Student: The target is a thioredoxin domain-containing protein from Pseudomonadota: MRRRLFAGLVSLCLTTLAGAAQRERKPLLPAPRSLGDELAAALATGQPLLVLVSLEGCPWCKLVRESYLAPLRHGHALPVVQVDMGSRQALQDFAGAWRTHEEMVRAWRVDTAPTLLFFGRGAREVAPRLVGAAADFYGAYLEERLHRARGAVRP

The starting nanobody, numbered sequentially, is: DVQLVESGGGLVQAGGSLRLSCAASGFTFSDYDMYWGRQAPGKGREWVSGIEAIGDTTAYASSVKGRFTISRDNAKNTLYLQMNNLKPEDTALYYCARAVLITVRRSSFTEYHWGQGTQVTVSS

Here is the predicted structure of the unmutated complex.
């Protein structure tokens, strides 16, 4: 009879846990733990690995991530990960050495965000980078670059 | 002042061809990537084709690939769109655009300068 007054225990747990656990439903791109592993997984499916270089608080980065890249990752299994321009968070580079995100960004000579990089076999860039965001035509730029990069990684 | 003036639109039967021109002035044409976009009645503006500043690399929307050819003549400051095998769904106002990358505090975006457009109407 009391399942709803056990709602006292359950609703407190649900309210606390549900609120804390499920507020983060936005489309997000993962930070890579290993660029080598991410690239190998992408190539195994005949895809390039895309790397979004992002900057915290950048509205154009938010636009590219949320309107274009995250939907493609989640809806079409696009292999895309995010590296943060000023972050000291650790990752393994393509050779397995430990780096920070900002060291990778510097090594790639990425000066502005958002910048989208397309990696293929041998950790080489296989299409020209997309620098900046474009409110009107970003989807078309992305489609064209994906076509080039996919062609380069598929025999 | 940046000016882009499109011409060459008109009425054409399905299967026909048109060549659009875009005369550019007020900037160094050869330094900029150029684009064609179009807007059909009741629809948003759609990307059609782009060409890089040096004229080596072109790109097309899937709906026009194989039928449309973008080109540029940097000596004449003119952008072109050759449209072949036209279909009723190609009916739209066609615009050329200059794209400029703007950077503010390490964040970048593309700004567009648009022409006034030229009407293309494809009858069945």
């Amino acid at each position: 009879m009391r399942r709803r007054l056990f709602a006292g225990l359950v609703s407190l747990c649900l309210t606390t846990l549900a609120g804390a656990a499920q507020r983060e439903r936005k489309p997000l791109l993962p930070a890579p733990r290993s660029l080598g592993d991410e690239l190998a997984a992408a190539l195994a499916t005949g895809q390039p690995l895309l790397v979004l270089v992002s900057l915290e608080g950048c509205p154009w980065c938010k636009l590219v991530r949320e309107s274009y890249l995250a939907p493609l990752r989640h809806g079409h299994a696009l292999p895309v990960v995010q590296v943060d321009m000023g972050s000291r968070q650790a990752l393994q580079d393509f050779a397995g050495a430990w780096r920070t995100h900002e060291e990778m960004v510097r090594a790639w000579r990425v000066d502005t965000a958002p910048t989208l990089l397309f990696f293929g076999r041998g950790a080489r860039e296989v299409a020209p980078r997309l620098v900046g965001a474009a409110a009107d035509f970003y989807g078309a730029y992305l489609e064209e670059r994906l076509h080039r990069a996919r062609g380069a990684v598929r025999p | 002042d940046v000016q882009l003036v499109e011409s060459g639109g008109g009425l054409v039967q399905a299967g026909g061809s048109l060549r659009l021109s875009c005369a550019a002035s007020g900037f160094t044409f050869s330094d900029y990537d150029m684009y064609w976009g179009r807007q059909a009645p009741g629809k948003g503006r759609e990307w059609v084709s782009g060409i890089e500043a040096i004229g080596d690399t072109t790109a097309y929307a899937s709906s026009v690939k194989g039928r449309f050819t973008i080109s540029r003549d940097n000596a004449k400051n003119t952008l072109y769109l050759q449209m072949n095998n036209l279909k009723p769904e190609d009916t739209a106002l066609y615009y050329c655009a200059r794209a400029v990358l703007i950077t503010v505090r390490r964040s970048s975006f593309t700004e567009y300068h648009w022409g006034q457009g030229t009407q293309v109407t494809v009858s069945s």

All structures and binding outcomes here are computed, not measured.

What does Phe109His do to the binder's affinity? This CDR3 phenylalanine rests against target Trp60.

Tutor: It raises predicted affinity, and the variant becomes the current lead. His109 still lies against Trp60, hydrogen-bonds to it and touches target Ala133. A ring that can both pack and bond probably suits this spot, though the binder also shifts and gains contacts elsewhere.

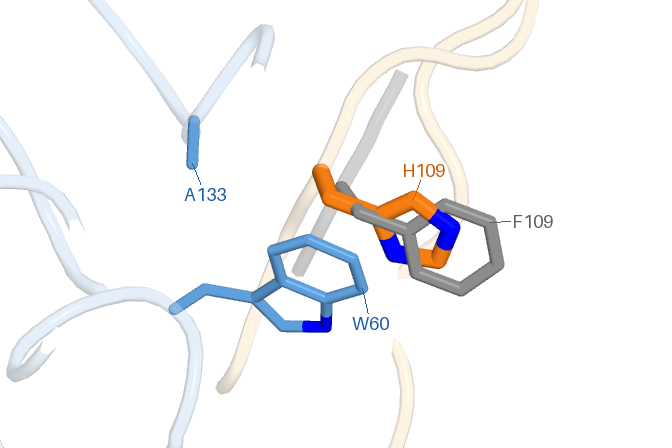
Phe109His, with the old side chain in gray, the new in orange, and target Trp60 and Ala133 in blue. The close-ups each come from a single predicted structure, whose polar contacts are dashed; the description keeps to bonds found in a majority of the models.

Student: Will Glu52Val + Thr110Leu let it engage more strongly? Glu52 in CDR2 touches target Phe6, while Thr110 in CDR3 touches target Ala134 and pairs backbones with Ala133.

Tutor: No, it is predicted to engage less strongly. Leu110 keeps both contacts, but Val52 has no steady partner and the pose moves. Either substitution could be responsible.

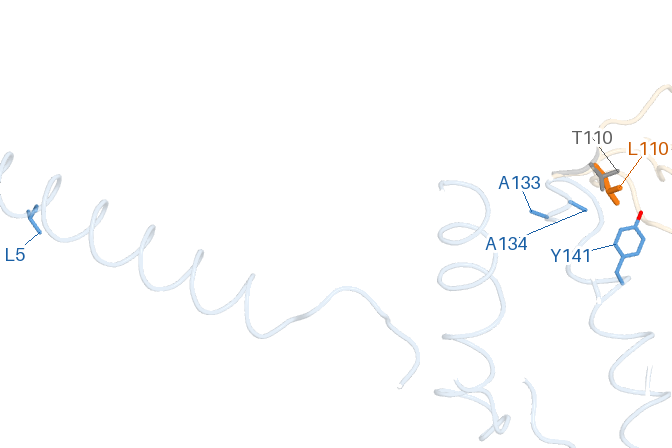
Thr110Leu beside target Ala133 and Ala134.

Student: Is Gly50Lys + Leu101Tyr tolerated without loss of affinity? Gly50 in CDR2 grazes target Phe6, and Leu101 in CDR3 meets target Arg4 and Val131.

Tutor: No, modelled affinity falls sharply, and no reliable complex emerges. Both replacements are larger, so crowding is a possible cause.

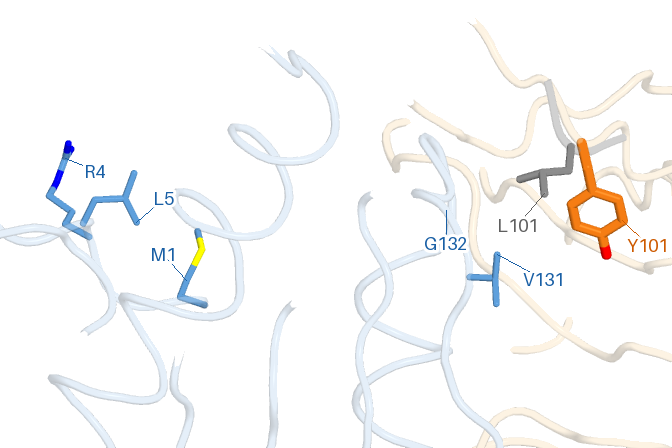
Leu101Tyr near target Arg4 and Val131.

Student: What does Tyr112Asn do? This CDR3 tyrosine lies against target Phe137.

Tutor: It greatly lowers predicted affinity, leaving the binder's placement uncertain. A small polar amide probably cannot replace one aromatic ring's contact with another.

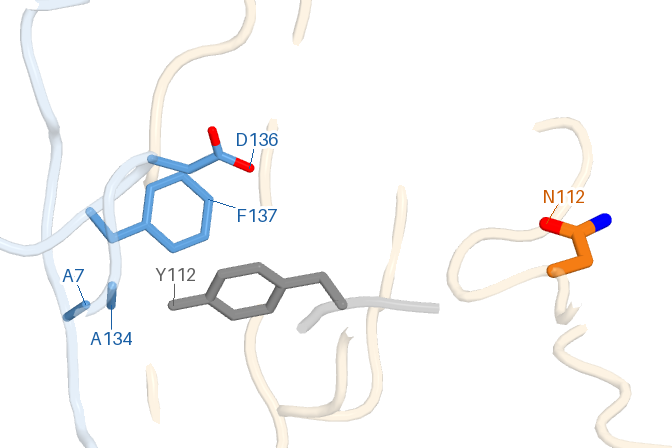
Tyr112Asn overlaid on the earlier pose, near target Phe137.

Student: Will Ser107Gly + Thr110Phe strengthen binding? Ser107 in CDR3 touches target Cys58, and Thr110 sits along target Ala133 and Ala134.

Tutor: No, binding is predicted to be far weaker, with no dependable arrangement. Glycine may loosen the loop, or phenylalanine may fit poorly beside these neighbours.

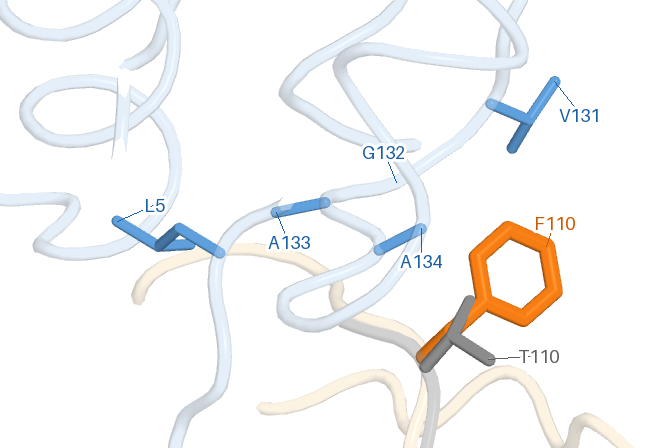
Thr110Phe beside target Gly132, Ala133 and Ala134.

Student: Is Ser108Phe + His109Val tolerated? Ser108 hydrogen-bonds to target Thr112 and the backbones of Ala113 and Ala133, while His109 bonds to target Trp60.

Tutor: No, much of the expected affinity is lost, and the docking is unclear. Valine cannot make histidine's side-chain hydrogen bond, and phenylalanine may be too bulky to sit between two target loops.

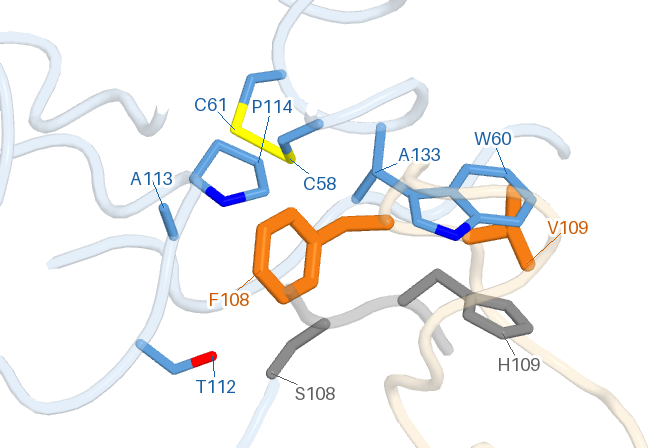
Ser108Phe + His109Val overlaid on the earlier pose, with target Trp60, Thr112 and Ala133.

Student: What does Ser30Gly + Ser108Glu do to affinity? Ser30 in CDR1 has no steady contact, whereas Ser108 links those two loops.

Tutor: Computed affinity drops steeply, and no trustworthy pose remains. I suspect the long, charged glutamate in a confined space, though this round does not isolate it.

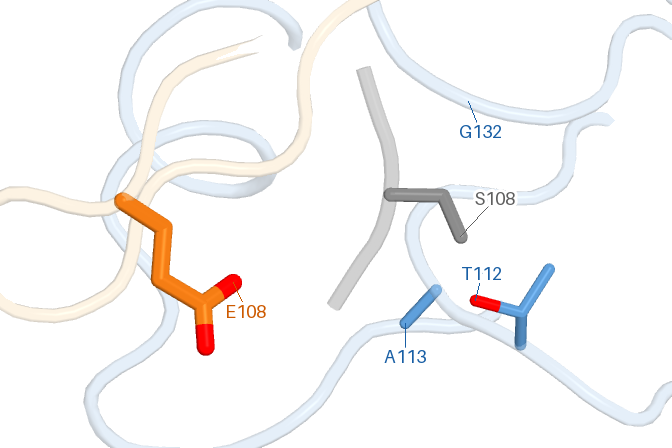
Ser108Glu overlaid on the earlier pose, with target Thr112, Ala113 and Gly132.

Student: Will Tyr35Ile + Tyr112Ile give a stronger hold? Both tyrosines touch target Phe137. Tyr35, in CDR1, also meets target Phe6 and Tyr141 and bonds to the Leu5 backbone.

Tutor: No, the predicted hold is far weaker, without a clear binding mode. Removing two rings around Phe137 probably costs too much packing.

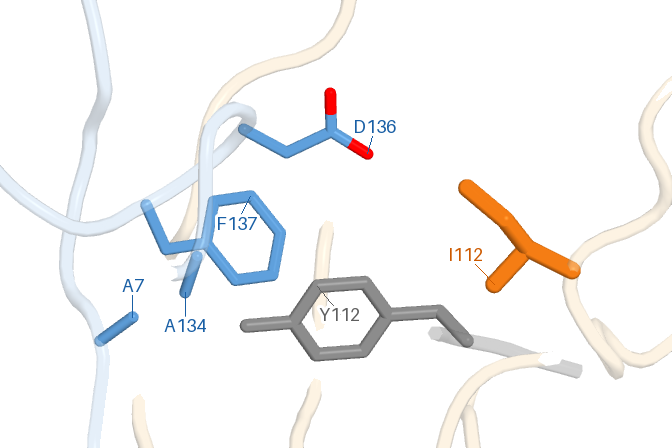
Tyr112Ile overlaid on the earlier pose, near target Asp136 and Phe137.

Student: Is Ser107Tyr tolerated, where the serine touches target Cys58?

Tutor: No, predicted affinity is lost. Tyr107 spreads over target Leu55 and Gly57 through Trp60, but the binder shifts and its Ser108 loses the backbone bond to target Ala133. The new contacts apparently do not repay that disturbance.

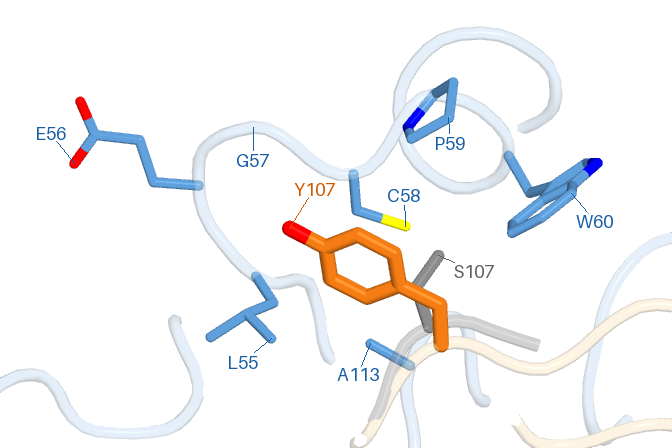
Ser107Tyr beside target Cys58, Pro59 and Trp60.

Student: What does Leu101Ile do, given the leucine's contacts with target Arg4 and Val131?

Tutor: It lowers modelled affinity. Ile101 holds neither contact, perhaps because branching nearer the backbone changes its reach.

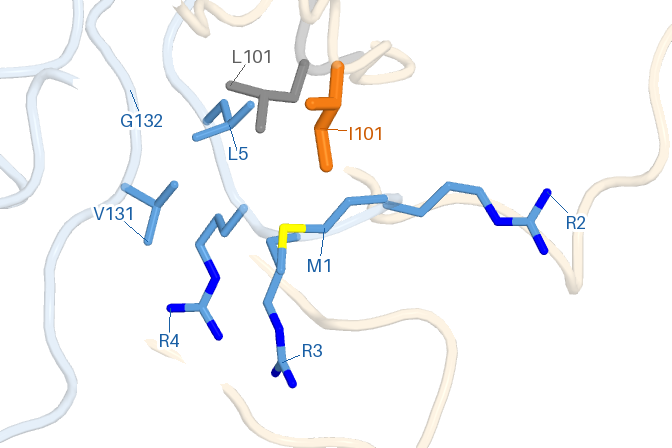
Leu101Ile near target Arg4 and Val131.

Student: Will Arg106Ile tighten binding? This CDR3 arginine lies against target Leu55 and Met85, with backbone hydrogen bonds to Thr112 and Ala113.

Tutor: No, expected binding is much weaker, and no convincing complex forms. Arginine's long, flexible chain may provide packing that a short, branched one cannot.

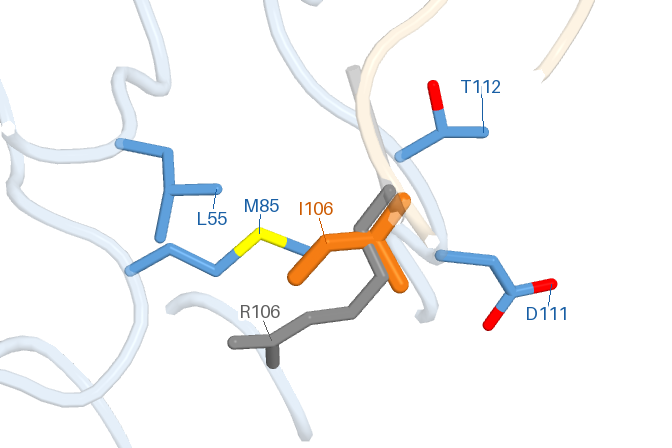
Arg106Ile near target Leu55, Met85 and Asp111.

Student: Is Ser108Gly + Thr110Phe tolerated? Ser108's side chain bonds to target Thr112, and Thr110 touches target Ala134.

Tutor: Yes, and predicted affinity even improves, making this the current lead. In a shifted pose, Gly108 keeps only the backbone bond to target Ala113. Phe110 covers target Gly132 through Ala134 and retains the bond to Ala133. Since Thr110Phe fares badly alongside Ser107Gly, context seems to matter: glycine at 108 may let the loop accommodate the ring.

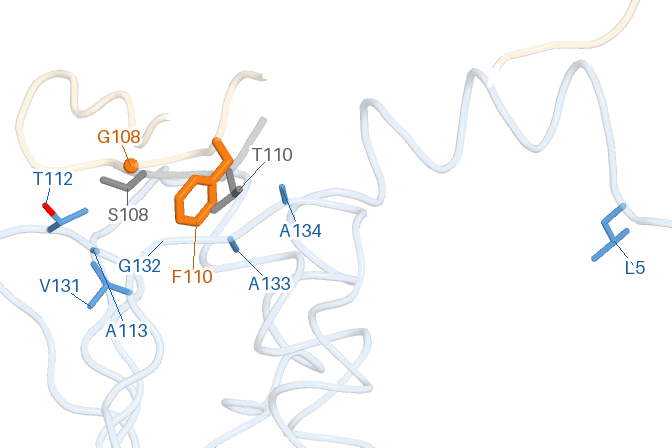
Ser108Gly + Thr110Phe with target Thr112, Ala113 and Gly132 through Ala134.

Student: What does Tyr35Ile + Ala59Asp do? Tyr35 now bonds to target Asp136 and Tyr141 and touches Phe137. Ala59 in CDR2 touches target Phe137 and Tyr141.

Tutor: It raises computed affinity and becomes the current lead. Ile35 keeps only the Phe137 contact, while Asp59 forms salt bridges with Arg145 and Arg148 on a target helix, despite the like charge of nearby Glu144. The binder shifts, and its framework Trp47 bonds to target Tyr141. The salt bridges are a plausible reason, but neither substitution is tested alone.

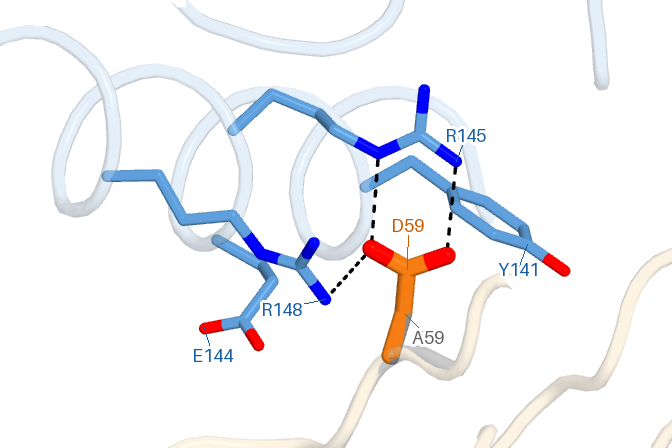
Ala59Asp with target Tyr141, Glu144, Arg145 and Arg148.

Student: Will Ile35Tyr + Gly108Ser let it engage more strongly? Ile35 touches target Phe137, and Gly108 now pairs backbones with target Ala113 and Ala133.

Tutor: No, far less strongly in the prediction. Ser108 regains target Thr112, while Tyr35 meets target Phe6 and Tyr141 instead of Phe137. The pose moves, and binder Lys65 loses its packing against target Glu144. The original residues may no longer suit the altered interface, though the contacts hardly explain so large a drop.

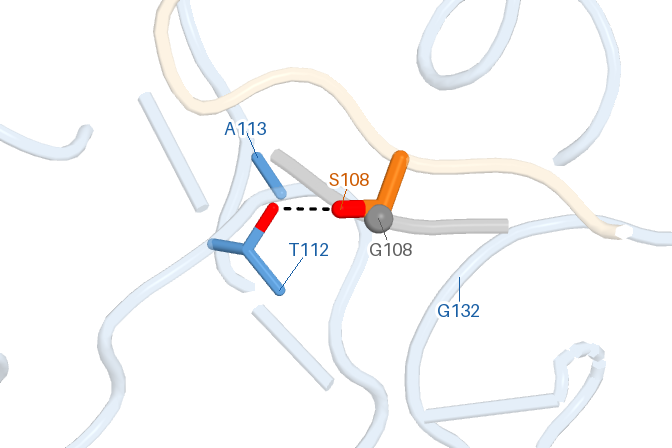
Gly108Ser with target Thr112, Ala113 and Gly132.

Student: Is Arg106Asn + Tyr112Arg tolerated? Arg106 touches target Met85 and pairs backbones with Ala113, and Tyr112 rests on target Phe137.

Tutor: No, modelled affinity falls a long way, with no reliable placement. Both positions are sensitive to single substitutions, so lost packing at either could account for it.

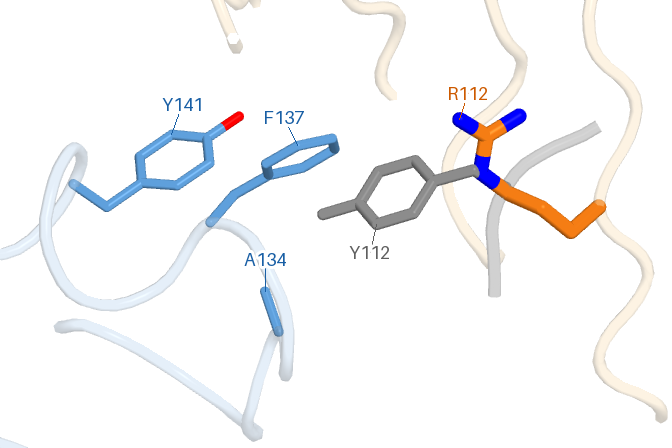
Tyr112Arg overlaid on the earlier pose, near target Phe137 and Tyr141.

Student: What does Glu52Tyr do? The glutamate now forms a salt bridge with target Arg145.

Tutor: It lowers predicted affinity. Tyr52 hydrogen-bonds to Arg145, but a neutral hydroxyl is probably a poorer partner than a carboxylate.

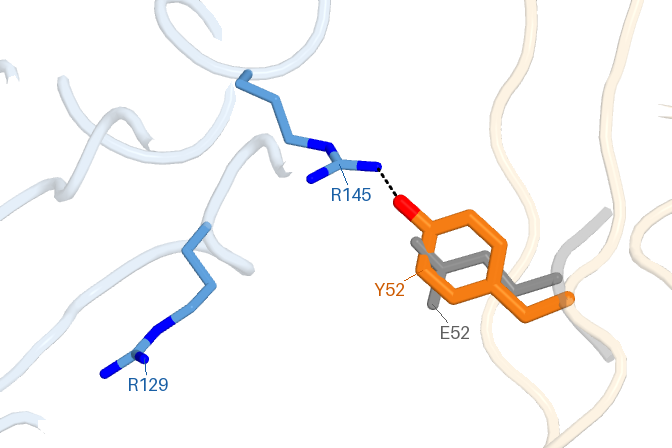
Glu52Tyr near target Arg129 and Arg145.

Student: Which design comes out best overall?

Tutor: The current lead, carrying Tyr35Ile + Ala59Asp + Ser108Gly + Phe109His + Thr110Phe. It is predicted to bind far better than the starting nanobody, with a confidently modelled interface. Its sequence is: DVQLVESGGGLVQAGGSLRLSCAASGFTFSDYDMIWGRQAPGKGREWVSGIEAIGDTTDYASSVKGRFTISRDNAKNTLYLQMNNLKPEDTALYYCARAVLITVRRSGHFEYHWGQGTQVTVSS

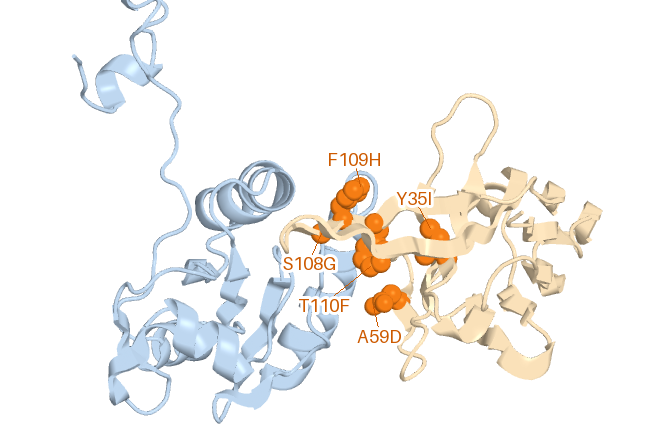
The final complex, with the target in pale blue, the binder in pale orange and the substituted side chains as orange spheres.

Student: So what does this target want from a binder?

Tutor: The predictions favor a CDR3 whose backbone pairs with target Ala113 and Ala133. Along that binder loop, they favor a long arginine at 106 against target Met85, a small serine at 107 by target Cys58, a hydrogen-bonding histidine at 109 on target Trp60, and glycine at 108 together with phenylalanine at 110.

They also favor hydrophobic cover for target Phe137, supplied by binder Ile35, Trp47, Tyr112 and Trp114, and acidic side chains at binder positions 52 and 59 facing the arginines of the target helix.

They argue against bulk at binder positions 107 and 108, replacing Arg106, losing the ring at 112, or neutralizing 52. Even leucine to isoleucine at 101 carries a predicted cost, and a side chain that touches more of the target may still lose out if it disturbs the backbone pairing.